Interviewer: The site on this Fremauxvirus structural protein mixes exposed hydrophobic side chains with acids, hydroxyls and bare loop backbone. How does a binder cover the greasy parts while giving the polar groups partners in place of water? Here are the sequences.

Target, possibly a single domain: MAEDTTKILDEVKSGIGFSSTISENDVSFDGDLIPIIDGCLGELYQKGVGTPYPNRLMKNKRLTWDTFFGSDETHDRSDAILYVITKTKILFDPPLPATMNAMIEASREALWRAGVEFDIL

Starting design, an 84-residue minibinder: SERRRRIREIIRRRIRSGESTLSDIARELERAAEEENFSSEDLEDAFDDDEFDELEEYVSERFLGKLRRYLRVLARRRREADDD

Computed backbone of the complex, before any changes:
Amino acid sequence: MAEDTTKILDEVKSGIGFSSTISENDVSFDGDLIPIIDGCLGELYQKGVGTPYPNRLMKNKRLTWDTFFGSDETHDRSDAILYVITKTKILFDPPLPATMNAMIEASREALWRAGVEFDIL
Amino acid sequence: SERRRRIREIIRRRIRSGESTLSDIARELERAAEEENFSSEDLEDAFDDDEFDELEEYVSERFLGKLRRYLRVLARRRREADDD
Repeated sequence: MAEDTTKILDEVKSGIGFSSTISENDVSFDGDLIPIIDGCLGELYQKGVGTPYPNRLMKNKRLTWDTFFGSDETHDRSDAILYVITKTKILFDPPLPATMNAMIEASREALWRAGVEFDIL
Repeated sequence: SERRRRIREIIRRRIRSGESTLSDIARELERAAEEENFSSEDLEDAFDDDEFDELEEYVSERFLGKLRRYLRVLARRRREADDD
């Protein structure tokens, strides 16, 4: 089976679409992104998704999804990952007013769906 | 230089219009840099100019700070490509 060794920070950088041309060694925006992402991970944990502090980017910049989810292979991670990417994009690179409400709703729905998914036995 | 004025024109027009996100501006600058062959110096020097002070009427200092950091990254990438 494949272990998801993808670093959370790298996937979020790719997912928000800011620039795929920035090398993975580029740290210029890490200070802006890490607090936002850690907030999202904390919100997921409050909904029963993932693991508690100290599995956060502030403590381990190379934190992977597998480490955050704590070896849970029984649940679909897609809504949780979508929540982290979408919420980070809203806060880091805010969409225009015409798109803002739709993105906020998508973020809220993804968080809710993630909580439901991880509550399934 | 002509390229520096071009970079500044892209930024001013996009910000003043209110119709572009930070990533929209970043993507246009990346495309223009490739198509018009902006040097790392052009990108860095466009940034060091007081000519952007009036843009604070349209976007936050935080937005402009992110844009300045983005241009620095783009300049660095183009400098590294020249080393190859």

Designer: The structures and effects on binding all come from computer prediction, with no laboratory measurement behind them. The binder's helix 2 meets target loop residues G17, F18, T21 and D93, and the loop before that helix lies against target P95 and L96. Its helix 5 runs past target D26, S28, F29, D32 and F92. Each mutant is built on the working design, the best so far, and compared with it.

Interviewer: What does R69M do in helix 5?

Designer: It is predicted to impair binding severely. Binder R69 forms a salt bridge with target D32, hydrogen-bonds to the backbone of S28 and rests on F29. The mutant has no reliable placement, so its contacts are unknown, but methionine cannot supply the charge, which may leave D32 unpartnered.

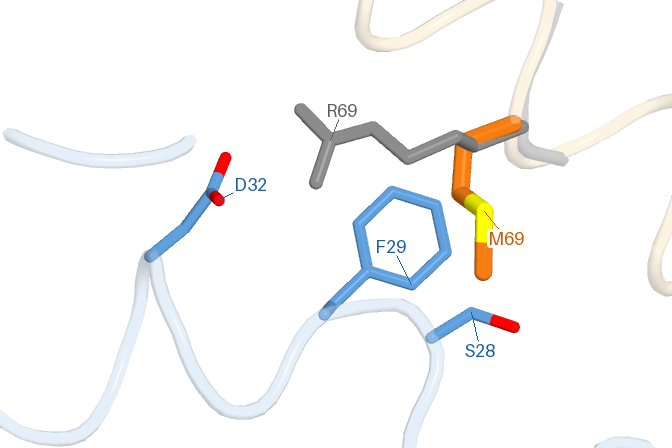
R69M, overlaid on the earlier pose, near target S28, F29 and D32, with the old side chain gray, the new one orange and target residues blue. Dashes in these pictures mark polar contacts in a single prediction; the text goes by what most predictions agree on, which may be fewer bonds.

Interviewer: And R27Y/K66F?

Designer: The model finds this mutant far less likely to bind and cannot dock it convincingly. Binder R27, in helix 2, hydrogen-bonds to target G17's backbone. Binder K66, in helix 5, lies against target F29 and F92 and bonds to F92's backbone. Either aromatic replacement could be responsible.

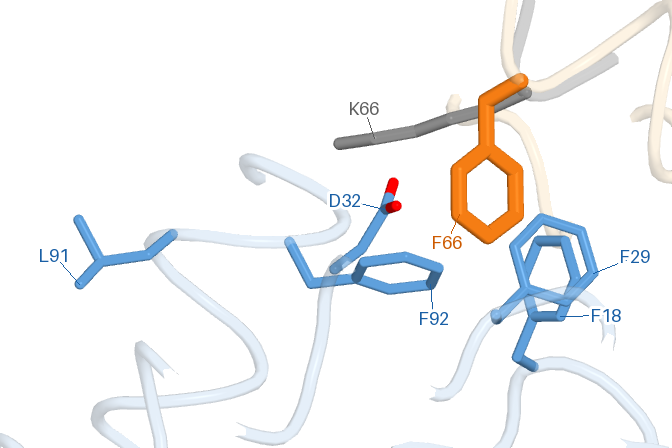
K66F, overlaid on the earlier pose, with target F29, L91 and F92.

Interviewer: What about R77K, farther along helix 5?

Designer: That is predicted to be neutral. Lysine still touches target T21 but lacks arginine's hydrogen bond to its backbone, so that bond seems dispensable. The working design keeps R77.

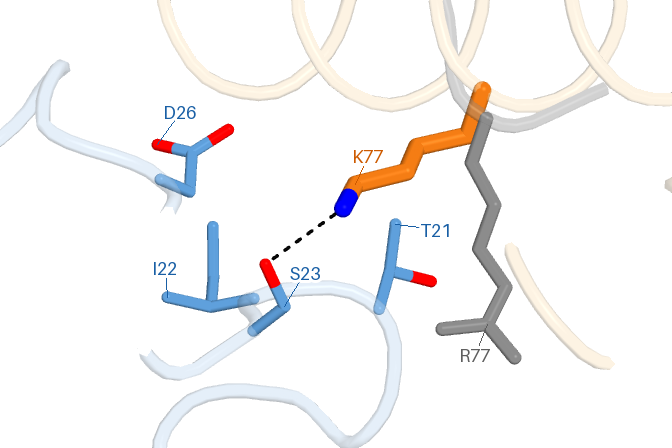
R77K beside target T21, I22 and D26.

Interviewer: How does K66H/Y70F fare?

Designer: It is computed to be strongly unfavorable, with no trustworthy pose. Histidine is shorter than lysine and may not reach target F92's backbone. Binder Y70, which contacts target F18 from helix 5, loses its hydroxyl at the same time, so this mutant cannot separate the effects.

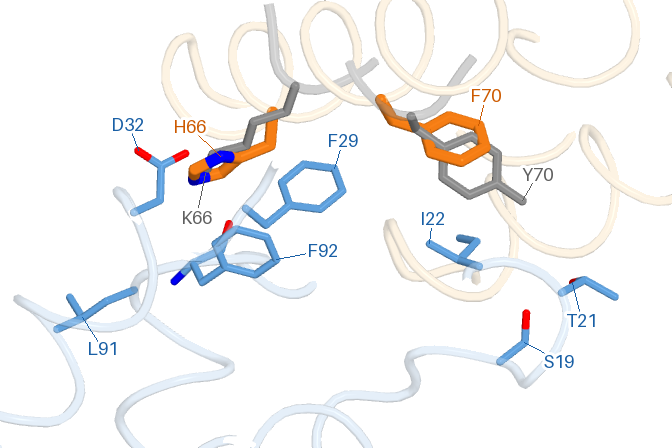
K66H/Y70F with target T21, F29 and F92.

Interviewer: And F52I/Y70M?

Designer: The pair is predicted to be deleterious, and its placement is uncertain. Binder F52, in helix 4, has no consistent target contact, though changing it could disturb the binder's own packing. Methionine at 70 also removes the ring next to target F18. Either might matter.

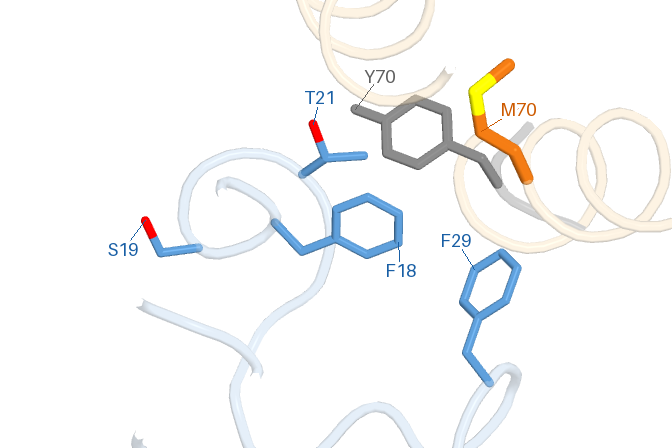
Y70M among target F18, T21 and F29.

Interviewer: What happens with R69K?

Designer: The modelled interface improves. Lysine keeps the salt bridge to target D32 and the contact with F29, although the bond to S28's backbone is absent here. Set beside methionine, this suggests that the positive charge matters, but the contacts don't show why lysine beats arginine. R69K enters the working design.

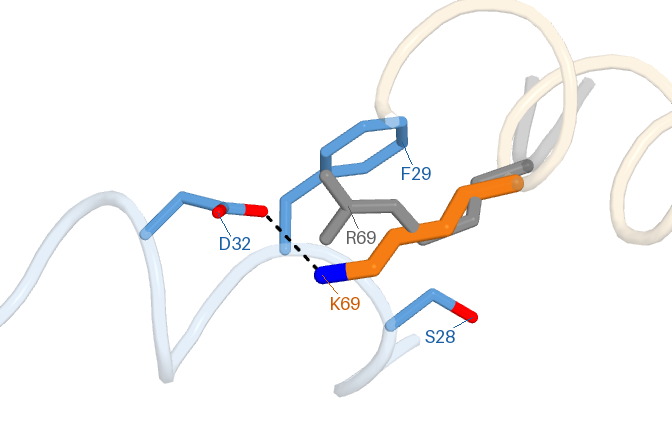
R69K with target S28, F29 and D32.

Interviewer: What does R27Q do?

Designer: It makes the design less likely to bind, by the model. Arginine reaches target G17's backbone, whereas the shorter glutamine finds no lasting partner here. Neighboring binder A26 also loses its contact with target F18, hinting that this part of helix 2 sits less snugly.

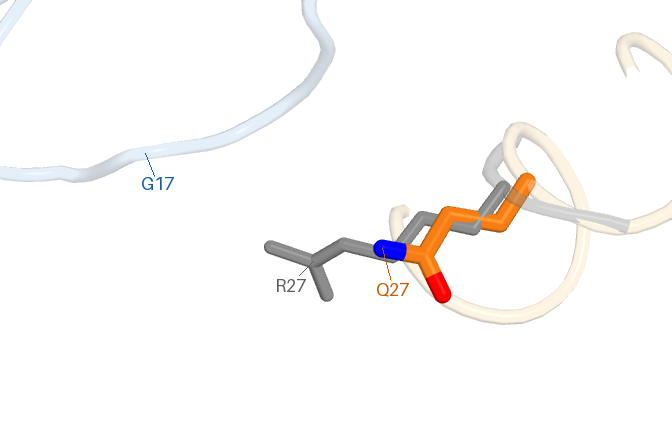
R27Q near target G17.

Interviewer: How about E19Y/E30R?

Designer: Predicted binding falls sharply, and no dependable pose emerges. Binder E19, in the loop, only grazes target L96. Binder E30, in helix 2, now hydrogen-bonds to target S19, S20 and T21, including T21's backbone. Arginine replaces an acceptor with a longer, positive donor, a plausible mismatch, though the tyrosine may contribute.

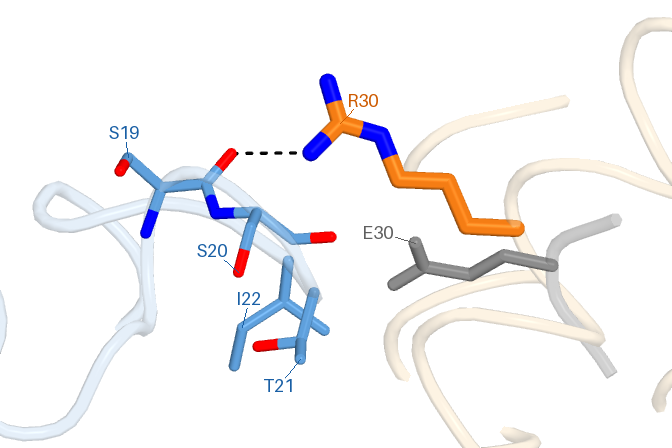
E30R facing target S19, S20 and T21.

Interviewer: And S20E in the binder's loop?

Designer: That is computed to be highly unfavorable, and the model cannot settle on a placement. Binder S20 merely brushes target L96, so its contacts explain little. Perhaps the loop needs a small residue to hold its shape.

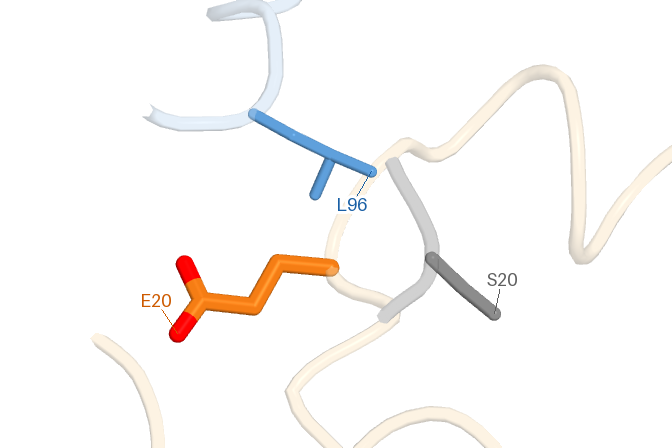
S20E, overlaid on the earlier pose, near target L96.

Interviewer: What comes of L22M/K66L?

Designer: The modelled interface deteriorates greatly. Binder M22, in helix 2, keeps leucine's contact with target F18 and its backbone bond to D93. Binder L66 still lies against target F29 and F92 but cannot offer lysine's hydrogen bond. Elsewhere, binder R62 gains a bond to target L91's backbone, while binder Y70 leaves F18. Greasy contact alone may be insufficient at 66, but neither mutation is isolated.

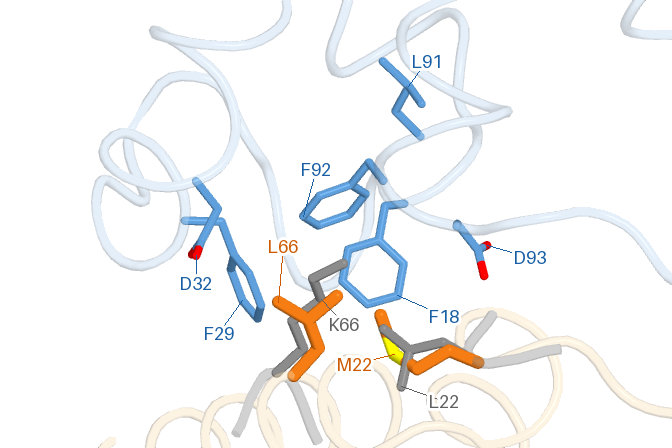
L22M/K66L with target F18, F29, F92 and D93.

Interviewer: And R27Y/Y70W?

Designer: This mutant is much less likely to bind, by the model. Tyrosine at 27 loses the bond to target G17 and finds no steady substitute. Tryptophan at 70 contacts target I22 and F29 instead of F18 and T21, and binder A26 comes off F18. The added bulk may displace the helices, with the blame undivided.

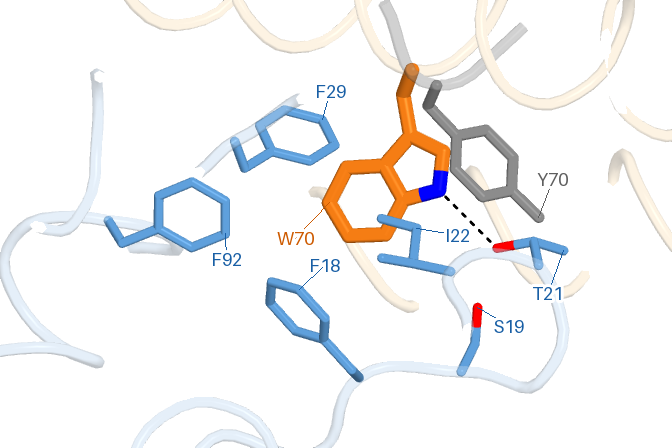
Y70W among target F18, T21, I22 and F29.

Interviewer: What about Y70F alone?

Designer: It is predicted to be beneficial. The ring still meets target F18 and T21, while binder E30 gains contact with target S19 and a bond to target S20's backbone. Removing the hydroxyl may let that loop settle closer. It also points to histidine as the likely liability in K66H/Y70F, although that mutant still had R69. The working design now carries R69K/Y70F.

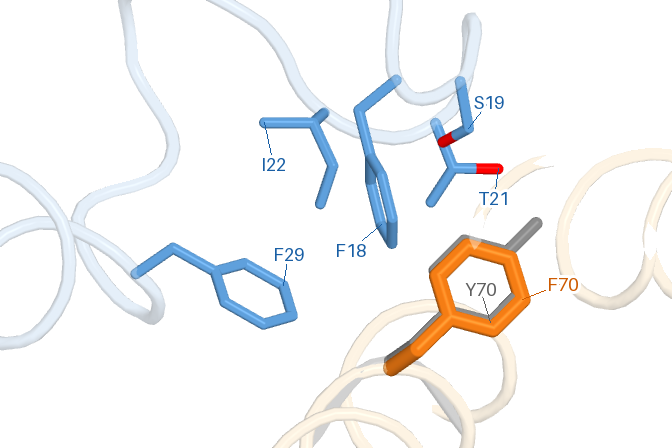
Y70F with target F18, S19 and T21.

Interviewer: How does R77H compare?

Designer: Predicted binding is essentially unchanged. Histidine touches target T21 without arginine's backbone bond, and binder F70 loses its own contact with that threonine. As with lysine, the position appears tolerant. R77 stays.

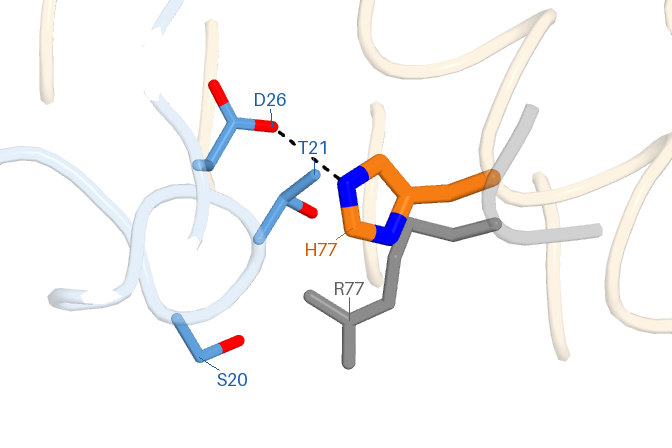
R77H near target S20, T21 and D26.

Interviewer: And S20F in the binder?

Designer: The prediction is strongly deleterious. Phenylalanine makes no more than serine's glancing contact with target L96, and binder A26 loses target F18. An acid and an aromatic both fare poorly here, which fits a need for small size.

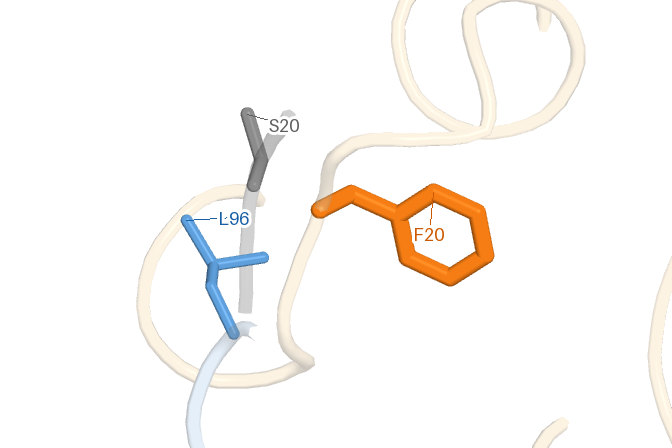
S20F near target L96.

Interviewer: What does E30I do?

Designer: It is predicted to impair binding heavily, leaving no credible pose. Binder E30 hydrogen-bonds to target S19, S20 and T21, with backbone bonds to the latter two. Isoleucine's hydrocarbon side chain cannot make such bonds, so those polar groups would presumably go unpartnered.

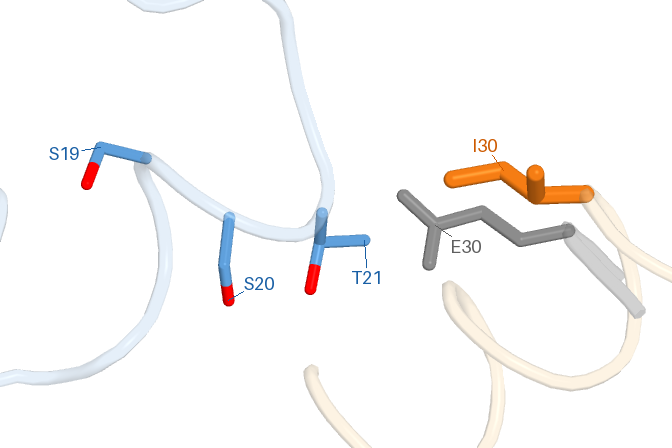
E30I facing target S19, S20 and T21.

Interviewer: And E30H?

Designer: The modelled interface deteriorates markedly. Histidine touches target T21 but reproduces none of glutamate's hydrogen bonds, and binder S23 and A26 both lose contact with target F18. Being polar is apparently insufficient without the carboxylate's charge or geometry.

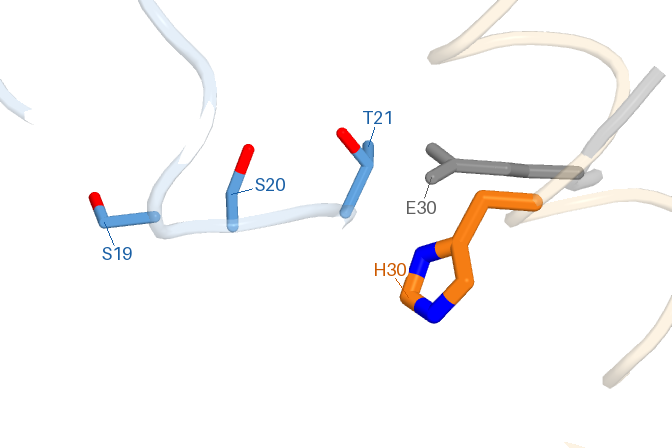
E30H beside target S19, S20 and T21.

Interviewer: What about L74K in helix 5?

Designer: By the model, binding becomes far less likely, and the placement is unreliable. Binder L74 scarcely reaches target T21, so lost contacts offer little explanation. The leucine may support the binder's helix packing, where a charge would be costly.

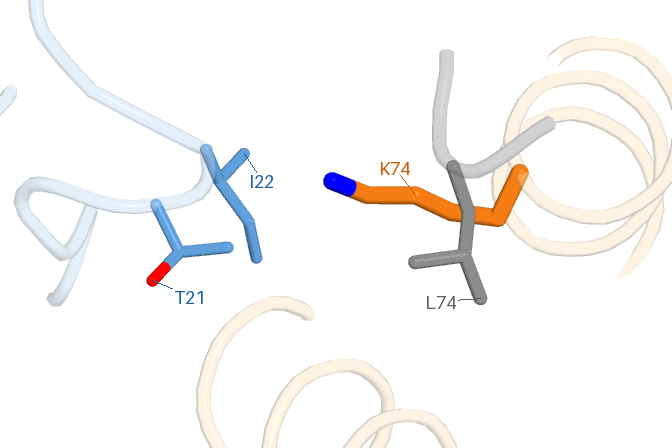
L74K near target T21 and I22.

Interviewer: How does E30A fare?

Designer: It is computed to be very unfavorable. Alanine just skims target T21, and glutamate's hydrogen bonds disappear. Binder A26 also loses target F18, and binder R27 loses target G17. Since even a small replacement does this, E30 probably holds helix 2 against the loop.

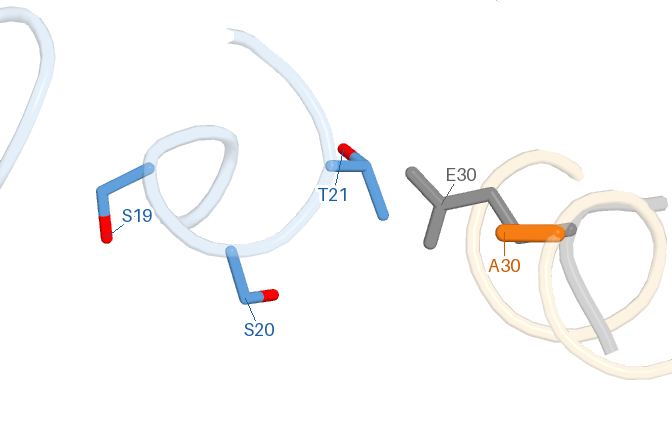
E30A with target S19, S20 and T21.

Interviewer: And A26V/R27Q?

Designer: Together they are predicted to improve binding. Binder V26 keeps alanine's contact with target F18 and extends to S19. Binder Q27 hydrogen-bonds to the backbone of both target G17 and F18, where arginine reached only G17. R27Q alone was computed to be unfavorable, so valine may seat the helix where glutamine can reach. But valine is never tried alone, and Y70F has arrived in between, so credit remains uncertain. Both mutations join the working design.

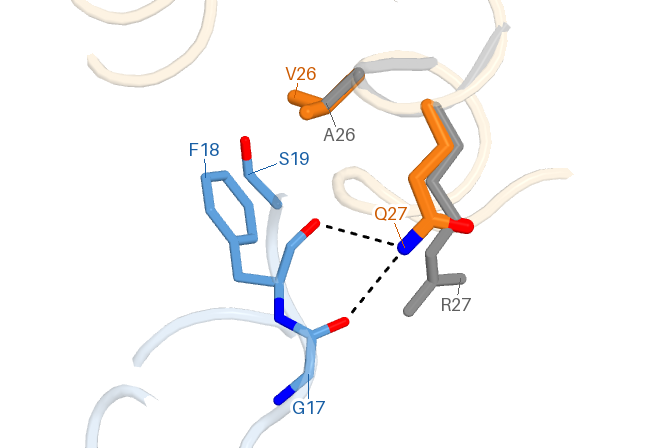
A26V/R27Q against target G17, F18 and S19.

Interviewer: Which design comes out best overall?

Designer: The one carrying A26V/R27Q/R69K/Y70F. It is far more likely to bind than the start, by the model, and its interface is confidently predicted. Some contacts have shifted: binder F70 now rests on target T21 and F29, and binder K69 reaches target S28's backbone.

Final sequence: SERRRRIREIIRRRIRSGESTLSDIVQELERAAEEENFSSEDLEDAFDDDEFDELEEYVSERFLGKLRKFLRVLARRRREADDD

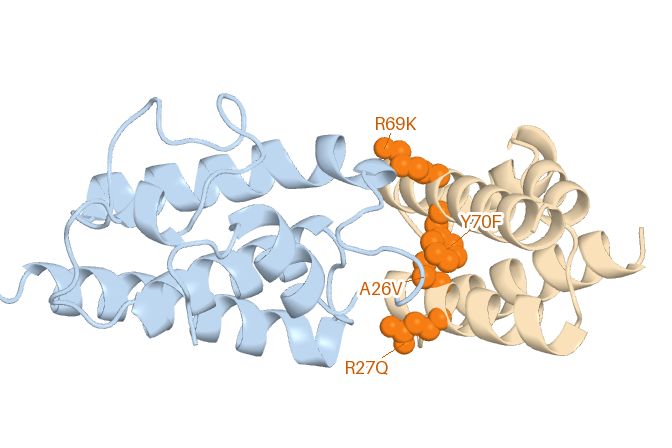
The whole final complex, with the target pale blue, the binder pale orange and side chains that differ from the start as orange spheres.

Interviewer: So what does this target want from a binder?

Designer: The predictions favor precise polar partners set among moderately sized hydrophobic groups. On helix 2, that means glutamate at 30 for the target's S19 to T21 loop, with valine at 26 and glutamine at 27 together against G17 to S19. On helix 5, they favor lysine at 69 for target D32 and phenylalanine at 70. Lysine at 66 seems worth keeping for combining aromatic contact with a backbone bond, though it is only ever replaced alongside another mutation.

Binder T21 on target P95 and L96, binder L22 and S23 on target F18 and D93, and binder V73 and R76 at target D26 complete the modelled interface, but their preferences are largely unexplored. Binder position 77 tolerates lysine or histidine.

The predictions argue against replacing binder E30, removing the charge at 69, enlarging binder S20 or putting lysine at 74. More tentatively, they disfavor aromatics at 27 and 66 and tryptophan at 70, even where the target offers aromatic neighbors.